Student: What is the target?

Tutor: An S1 RNA-binding domain-containing protein from Coprobacillaceae, possibly just one domain of it.

Student: The target reads: MEHRVKVGDIIDVTITGIQPYGAFASLPDHSSGLIHISEISDKFVRSVESFVHVGESIRVKVIDIDEVTHQAKLSLKAMHSAKESTKRA

The starting nanobody, numbered sequentially, reads: QVQLVESGGGLVQPGGSLRLSCAASRSIFRYSIMGWYRQAPGKERESVASHLRDGSTWYADSVKGRFTISRDNAKNTVYLQMNSLKPEDTAVYYCTTVRVRTEEESWGQGTQVTVSS

Modelled complex:
């Protein structure tokens, strides 16, 4: 089992914080991640707290890792739609 | 430890524009999502705009299309361009950072924006 996450990994993360722009998460390797509001669902998402809650464990895909902060960019929507495997910047 | 200093506030008429600046005492870009919050008298603070490390932005619905957040990495400065200002935009505006690893928030002292005829 690898402890270091990589782009493309599918992992369980724990939500640690909610902000208007997204949800912070703790990854299995203890690094930080963010699920941007645009990555929660293929459908319109009005608020982050309608979909996730602090302390919740959820399965997400790592779609990028910031080269400076090492924060992972996480996607919930990428778990549910092969035909919509798009990246959002 | 970072210190944030806002400037550019003032009195402006409805429909006018202001550009807020936030200068950081050291490079904050390594660790942080940058943002602007505001608080009107007697109201809770609200997030206005955020600029993430990957270049993406978020705006509150009340300011979309009127406000633009940007950052200048070379100057350790974040800006908020405010156009088509309305009286309900009157507030103290705070520059904020959120460290991505710890979720620690840092705040400036605020700059007053007053939109009044």
């Amino acid at each position: 089992m690898e402890h270091r996450v990589k782009v493309g990994d599918i992992i369980d993360v724990t939500i640690t914080g909610i902000q208007p722009y997204g949800a912070f998460a703790s990854l299995p390797d203890h690094s930080s991640g963010l699920i941007h509001i645009s990555e929660i669902s293929d459908k319109f998402v009005r608020s982050v707290e309608s979909f996730v809650h602090v302390g919740e464990s959820i399965r997400v895909k790592v779609i990028d890792i910031d080269e400076v902060t090492h924060q992972a960019k996480l996607s919930l929507k990428a778990m549910h739609s092969a035909k919509e495997s798009t990246k959002r910047a | 430890q970072v210190q944030l200093v806002e400037s550019g506030g003032g009195l402006v008429q409805p429909g006018g524009s202001l550009r807020l600046s936030c200068a950081a005492s050291r490079s904050i870009f390594r660790y942080s999502i940058m943002g602007w919050y505001r608080q009107a008298p007697g109201k809770e603070r609200e997030s206005v705009a955020s600029h993430l490390r990957d270049g993406s932005t978020w705006y509150a619905d009340s300011v979309k299309g009127r406000f633009t957040i940007s950052r200048d990495n070379a100057k350790n400065t974040v800006y908020l361009q405010m156009n088509s200002l309305k009286p309900e935009d009157t507030a103290v505006y705070y520059c904020t950072t959120v460290r991505v690893r710890t979720e620690e928030e840092s705040w400036g002292q605020g700059t007053q924006v007053t939109v009044s005829s």

Where is the site?

Tutor: Mainly on the target's strands and loops, from Thr16 and aromatic Tyr21 and Phe24 across to Asp66, Thr69 and Lys73. All structures and binding outcomes here are computed estimates, not measurements. Each candidate carries binder substitutions and is compared with the parent, the best design so far.

Student: Ile33 in CDR1 rests against target Tyr21 and Phe24, while Glu103 in CDR3 touches Phe24 and hydrogen-bonds to Thr16. Is I33V+E103G predicted to bind better?

Tutor: No, worse, with no reliable pose. Both side chains shrink, probably leaving the aromatics less covered.

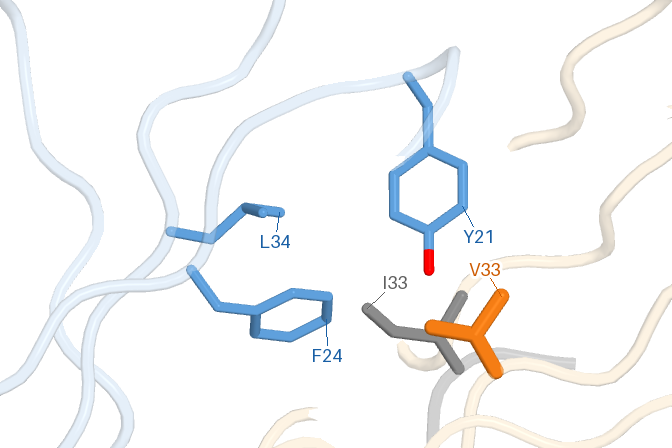
I33V near target Tyr21 and Phe24, with the old side chain gray, the new orange and target residues blue. The close-ups each come from a single predicted structure, whose polar contacts are dashed; a bond that most other predictions lack is treated as absent in the text.

Student: Trp58 in CDR2 lies against target Pro20 and Tyr21, hydrogen-bonding to Pro20's backbone. Val100 in CDR3 touches target Thr69 and Gln71, its backbone bonding to Ser32. Is W58Y+V100L a worse binder in the predictions?

Tutor: Yes, far worse, without a trustworthy placement. Tyrosine lacks the indole NH, and leucine may crowd the backbone bond.

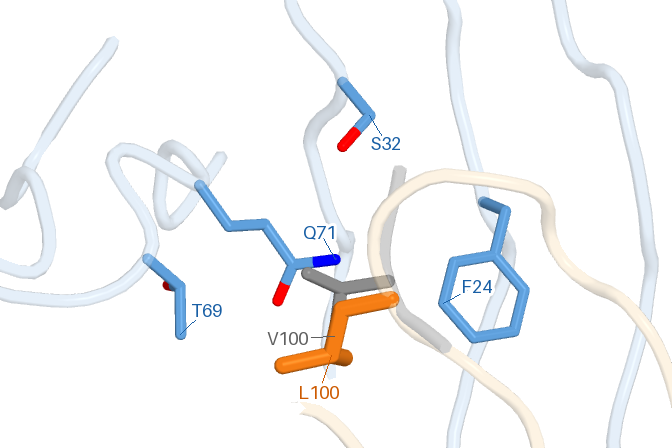
V100L with target Ser32, Thr69 and Gln71.

Student: Arg30 in CDR1 grazes target Val68 and Thr69; Arg99 in CDR3 has no lasting contact. Does R30K+R99L impair predicted binding?

Tutor: No, it improves it and becomes the parent. Lys30 still only grazes, Leu99 makes no stable contact, and binder Arg101 now meets target Thr69. CDR3 may settle differently, but the contacts explain little.

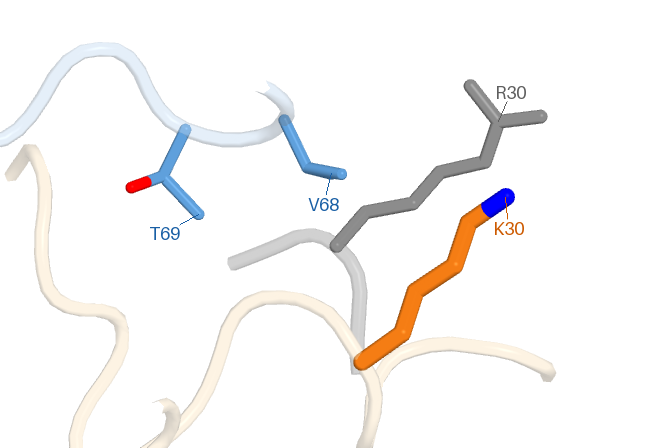
R30K beside target Val68 and Thr69.

Student: Leu52 in CDR2 touches target Tyr21, and Val100's backbone now also bonds to target Gln71. Is L52G+V100L expected to outperform this parent?

Tutor: No, it greatly underperforms, and its pose is uncertain. Glycine removes hydrophobic cover, while leucine again may fit poorly at 100.

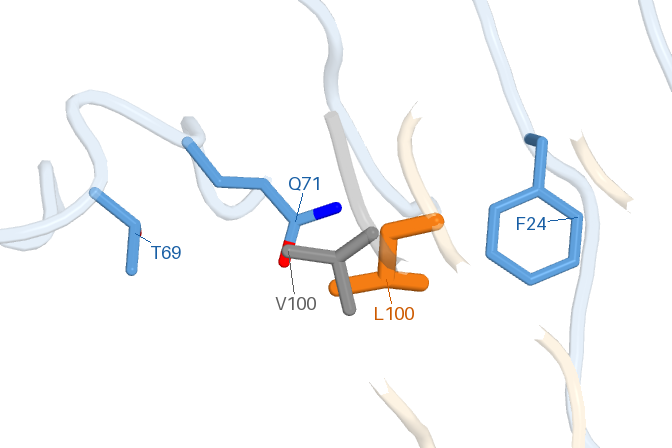
V100L among target Phe24, Thr69 and Gln71.

Student: In CDR2, Asp54 forms a salt bridge with target Lys73, and Ser56 brushes His36. Would I regret ordering D54I+S56N?

Tutor: Probably; predicted binding worsens. Ile54 touches target Asp66 and Lys73, and Asn56 hydrogen-bonds to Lys73. Despite added contacts nearby, Arg101 leaves target Thr69. A neutral hydrogen bond may not replace the charge pair.

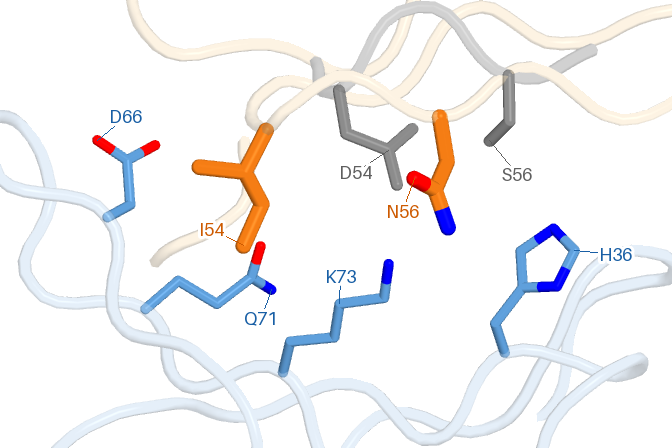
D54I+S56N with target His36, Asp66 and Lys73.

Student: Also in CDR2, Ser50 touches target Tyr21, while Arg53 pairs with Asp66 and touches Thr69. Does S50F+R53Y disrupt the modelled association?

Tutor: Yes, it weakens. Phe50 reaches target Pro20 and Tyr21; Tyr53 meets Asp66 and Thr69 and hydrogen-bonds to Gln71. Losing the salt bridge and Arg101's contact may outweigh that extra packing.

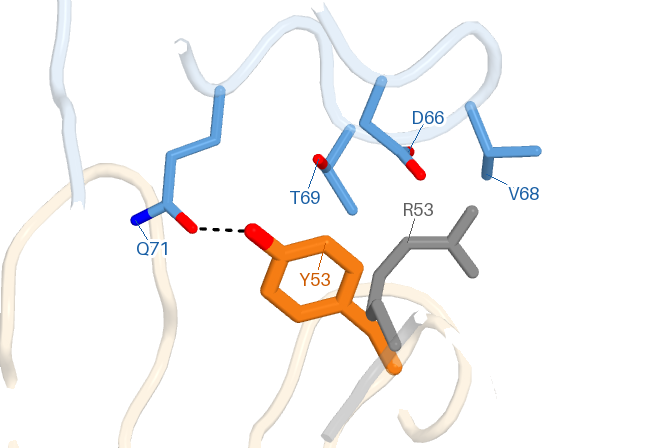
R53Y with target Asp66, Thr69 and Gln71.

Student: Lys30 skims target Val68 and Thr69, and Glu103 holds Thr16 and Phe24. Is K30R+E103G predicted to be better?

Tutor: No, far worse, with no dependable pose. Glycine cannot keep glutamate's side-chain contacts, though restoring Arg30 may cost something too.

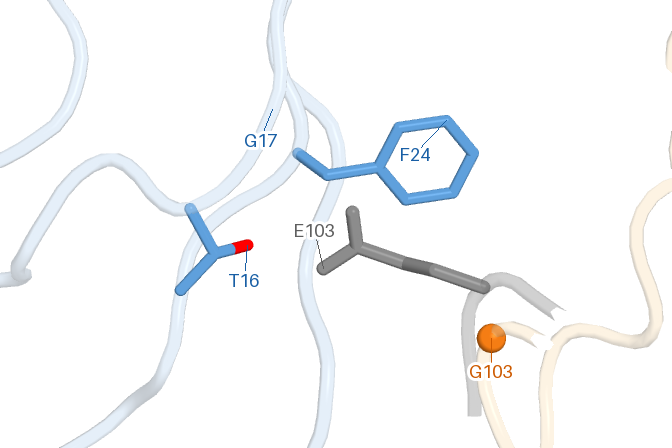
E103G, overlaid on the parent's pose, near target Thr16 and Phe24.

Student: Ile33 covers target Tyr21 and Phe24, and Asp54 pairs with Lys73. Is predicted binding worse after I33F+D54E?

Tutor: Yes, much worse, and the placement is unresolved. Hydrophobicity and charge survive, but both side chains grow, suggesting that fit matters.

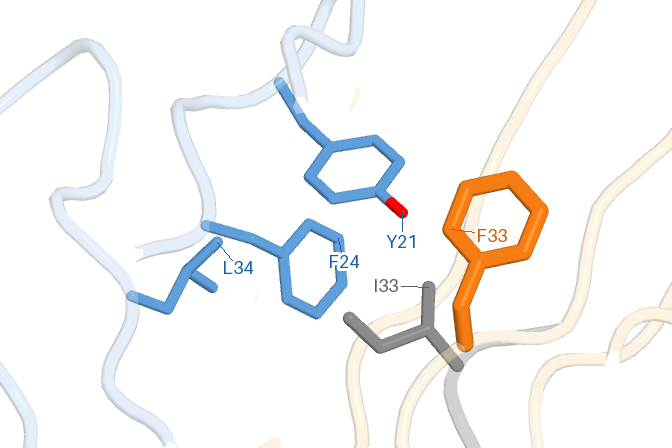
I33F, overlaid on the parent's pose, beside target Tyr21 and Phe24.

Student: Arg53 and Asp54 form the salt bridges to target Asp66 and Lys73. Does R53L+D54W impair computed binding?

Tutor: Yes. Leu53 touches target Thr69 and Gln71, Trp54 spreads over Leu34, Gln71, Ala72 and Lys73, and Leu52 gains contacts while Arg101 loses its own. Added hydrophobic surface seems a poor trade for two charge pairs.

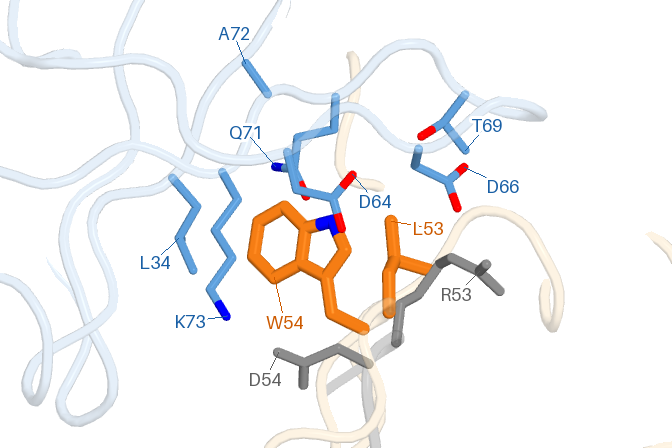
R53L+D54W with target Leu34, Asp66, Gln71 and Lys73.

Student: Ser50 adjoins target Tyr21, and Glu103 bonds to Thr16. Should S50N+E103I outperform the parent?

Tutor: No, it is predicted to fall far short, with no convincing pose. Isoleucine cannot accept that hydrogen bond, and asparagine may suit the ring poorly.

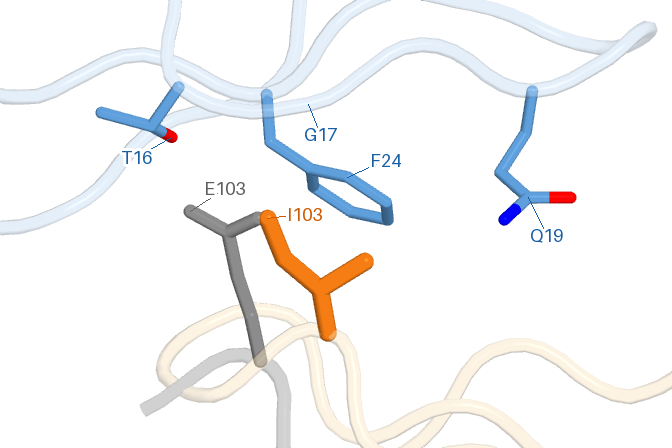
E103I near target Thr16 and Phe24.

Student: Would I regret S50T+R53Q, changing the serine at target Tyr21 and the arginine paired with Asp66?

Tutor: Probably; expected binding drops sharply and no pose is reliable. Neutral glutamine forfeits the salt bridge, though threonine's added methyl could contribute.

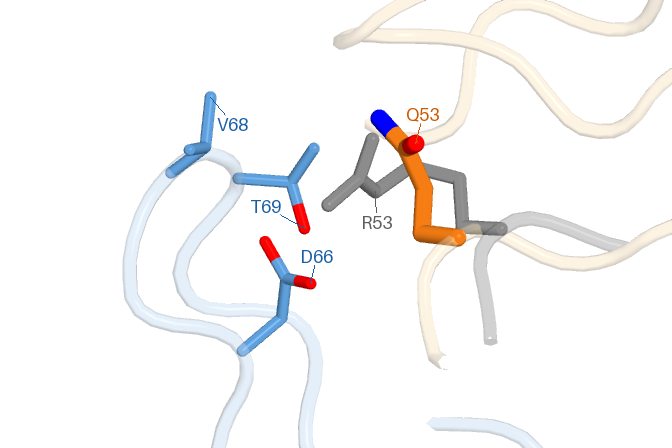
R53Q near target Asp66 and Thr69.

Student: Back to Lys30, skimming target Val68 and Thr69, and Glu103, on Thr16 and Phe24. Does K30R+E103R disrupt predicted association?

Tutor: Yes, severely. Arg30 still just grazes. Arg103 hydrogen-bonds to target Thr16, including its backbone, and touches Phe24, but binder Val98 loses Phe24 and Arg101 loses Thr69. A hydrogen bond alone seems insufficient; glutamate's size or charge may help seat CDR3.

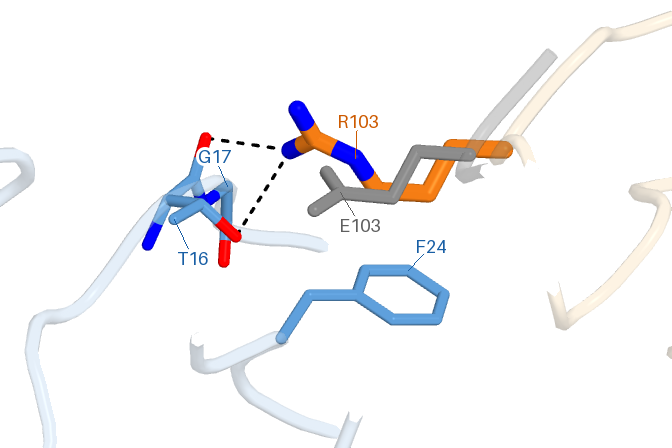
E103R with target Thr16 and Phe24.

Student: Ser56 brushes target His36, and Trp58 covers Pro20 and Tyr21. Is S56H+W58V predicted to bind better?

Tutor: No, far worse, without a credible pose. Valine offers neither tryptophan's broad ring nor its hydrogen-bond donor, a plausible cause.

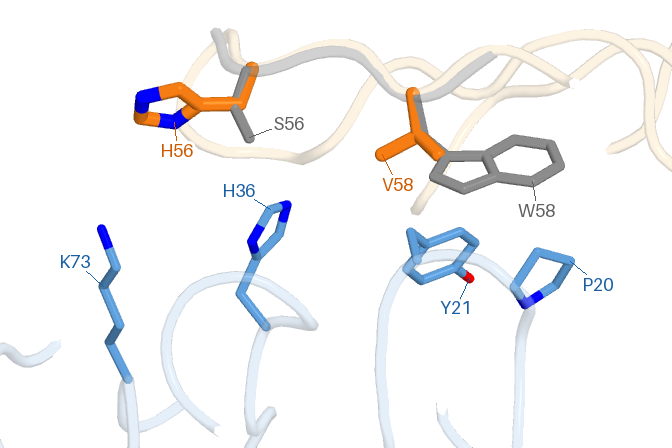
S56H+W58V, overlaid on the parent's pose, with target Pro20, Tyr21 and His36.

Student: Ile33 meets target Tyr21 and Phe24; Val100 nestles against Thr69 and Gln71. Is I33L+V100F computed to be worse?

Tutor: Yes, far worse, and it cannot be placed reliably. Both positions lose beta branching, and phenylalanine may obstruct the close backbone approach.

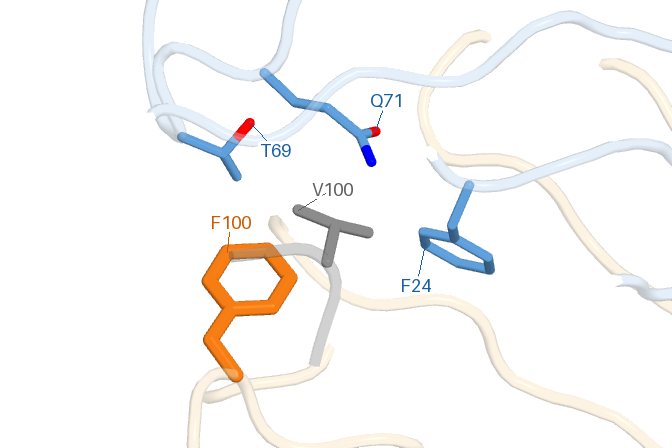
V100F, overlaid on the parent's pose, near target Thr69 and Gln71.

Student: Tyr31 in CDR1 leans on target Val68 and Thr69, and Leu52 on Tyr21. Does Y31W+L52Y impair modelled binding?

Tutor: Yes, greatly, leaving the pose in doubt. Either larger side chain could crowd the interface.

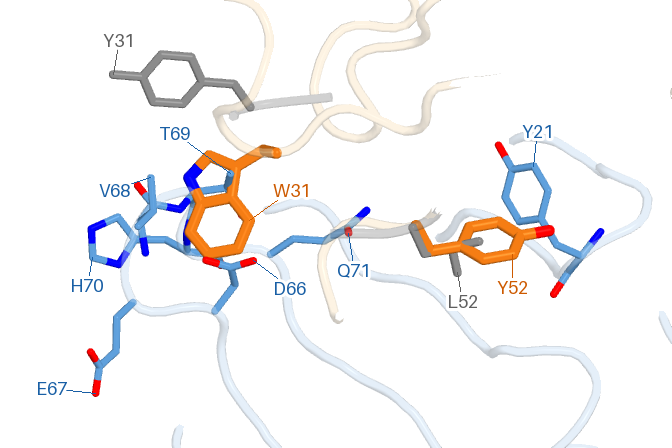
Y31W+L52Y, overlaid on the parent's pose, with target Tyr21, Val68 and Thr69.

Student: Ile33 and Trp58 both contact target Tyr21. Is I33K+W58R predicted to outperform the parent?

Tutor: No, it badly underperforms, with no settled pose. Burying two charges against a largely nonpolar patch is probably costly.

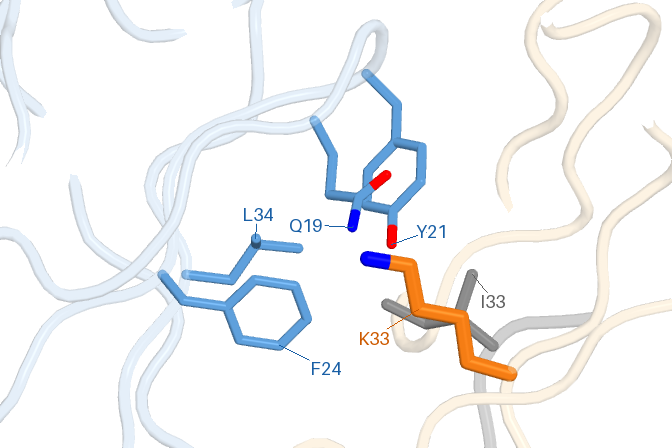
I33K, overlaid on the parent's pose, beside target Tyr21 and Phe24.

Student: Would I regret I33V+D54G, at the contacts with target Tyr21, Phe24 and Lys73?

Tutor: Probably; predicted binding is far worse and the placement unclear. Trimming the packing while deleting a salt bridge may weaken two anchors at once.

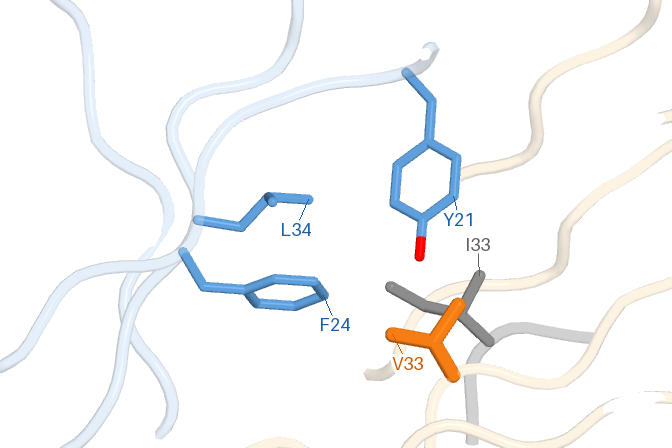
I33V near target Tyr21, Phe24 and Leu34.

Student: In CDR3, Arg101 touches target Thr69 and bonds to its backbone, while Glu105 grazes Gln19. Does R101I+E105Q disrupt predicted association?

Tutor: No, it promotes it, making this the parent. Ile101 keeps touching target Thr69 without the hydrogen bond, Gln105 still grazes Gln19, and Lys30 and Arg53 now press against target Val68. That loop may be held more snugly, though neither substitution is isolated.

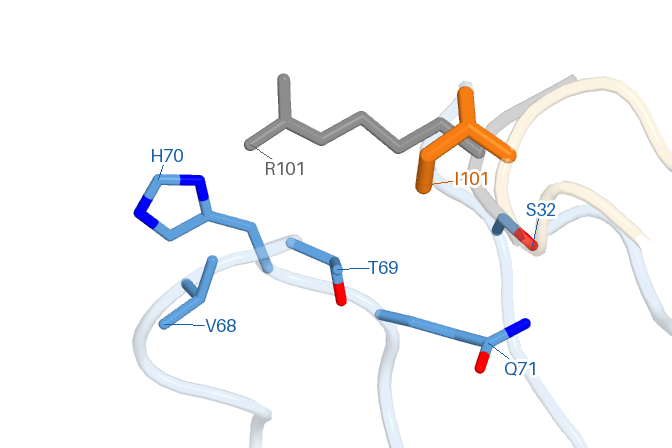
R101I near target Val68 and Thr69.

Student: Val100's backbone bonds to target Ser32 and Gln71, and Glu103 bonds to Thr16. Is V100H+E103Y predicted to be better?

Tutor: No, far worse, with no reliable pose. Bulky rings may unseat both CDR3 anchors.

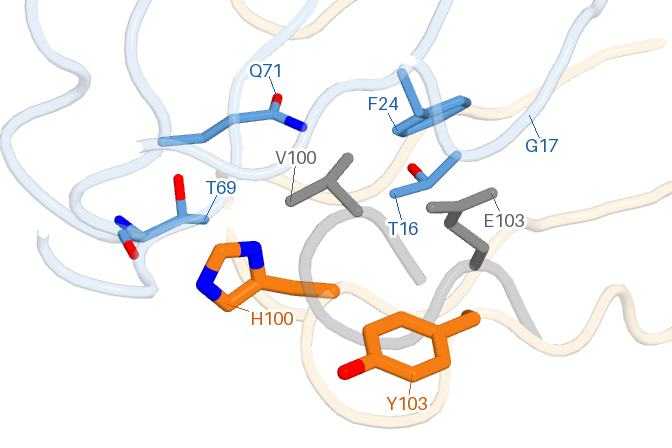
V100H+E103Y, overlaid on the parent's pose, with target Thr16, Phe24, Thr69 and Gln71.

Student: Which design is best overall?

Tutor: The one carrying R30K+R99L+R101I+E105Q. It is predicted to bind far better than the start, with moderate confidence in its interface.

Its sequence is: QVQLVESGGGLVQPGGSLRLSCAASRSIFKYSIMGWYRQAPGKERESVASHLRDGSTWYADSVKGRFTISRDNAKNTVYLQMNSLKPEDTAVYYCTTVLVITEEQSWGQGTQVTVSS

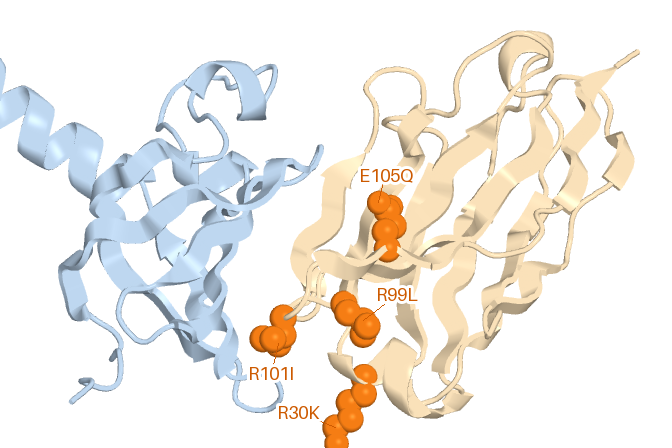
The final complex, with the target pale blue, the binder pale orange and the substituted side chains as orange spheres.

Student: So what does this target want?

Tutor: Substitutions come in pairs, so single positions are inferences. Around target Pro20, Tyr21 and Phe24, the predictions favor closely fitted hydrophobics, binder Ile33, Leu52, Trp58 and Val98, alongside small Ser50. They favor Arg53 and Asp54 opposite target Asp66 and Lys73, compact Val100 with its backbone bonded to target Ser32 and Gln71, and Glu103 at target Thr16. Binder Lys30, Tyr31 and Ile101 cover the target's Val68 and Thr69.

The predicted gains come at the periphery, mostly by replacing arginines that form no salt bridge with the target. Avoid resizing the central hydrophobics, burying charge against the aromatics, replacing Glu103, or trading salt bridges for bulk.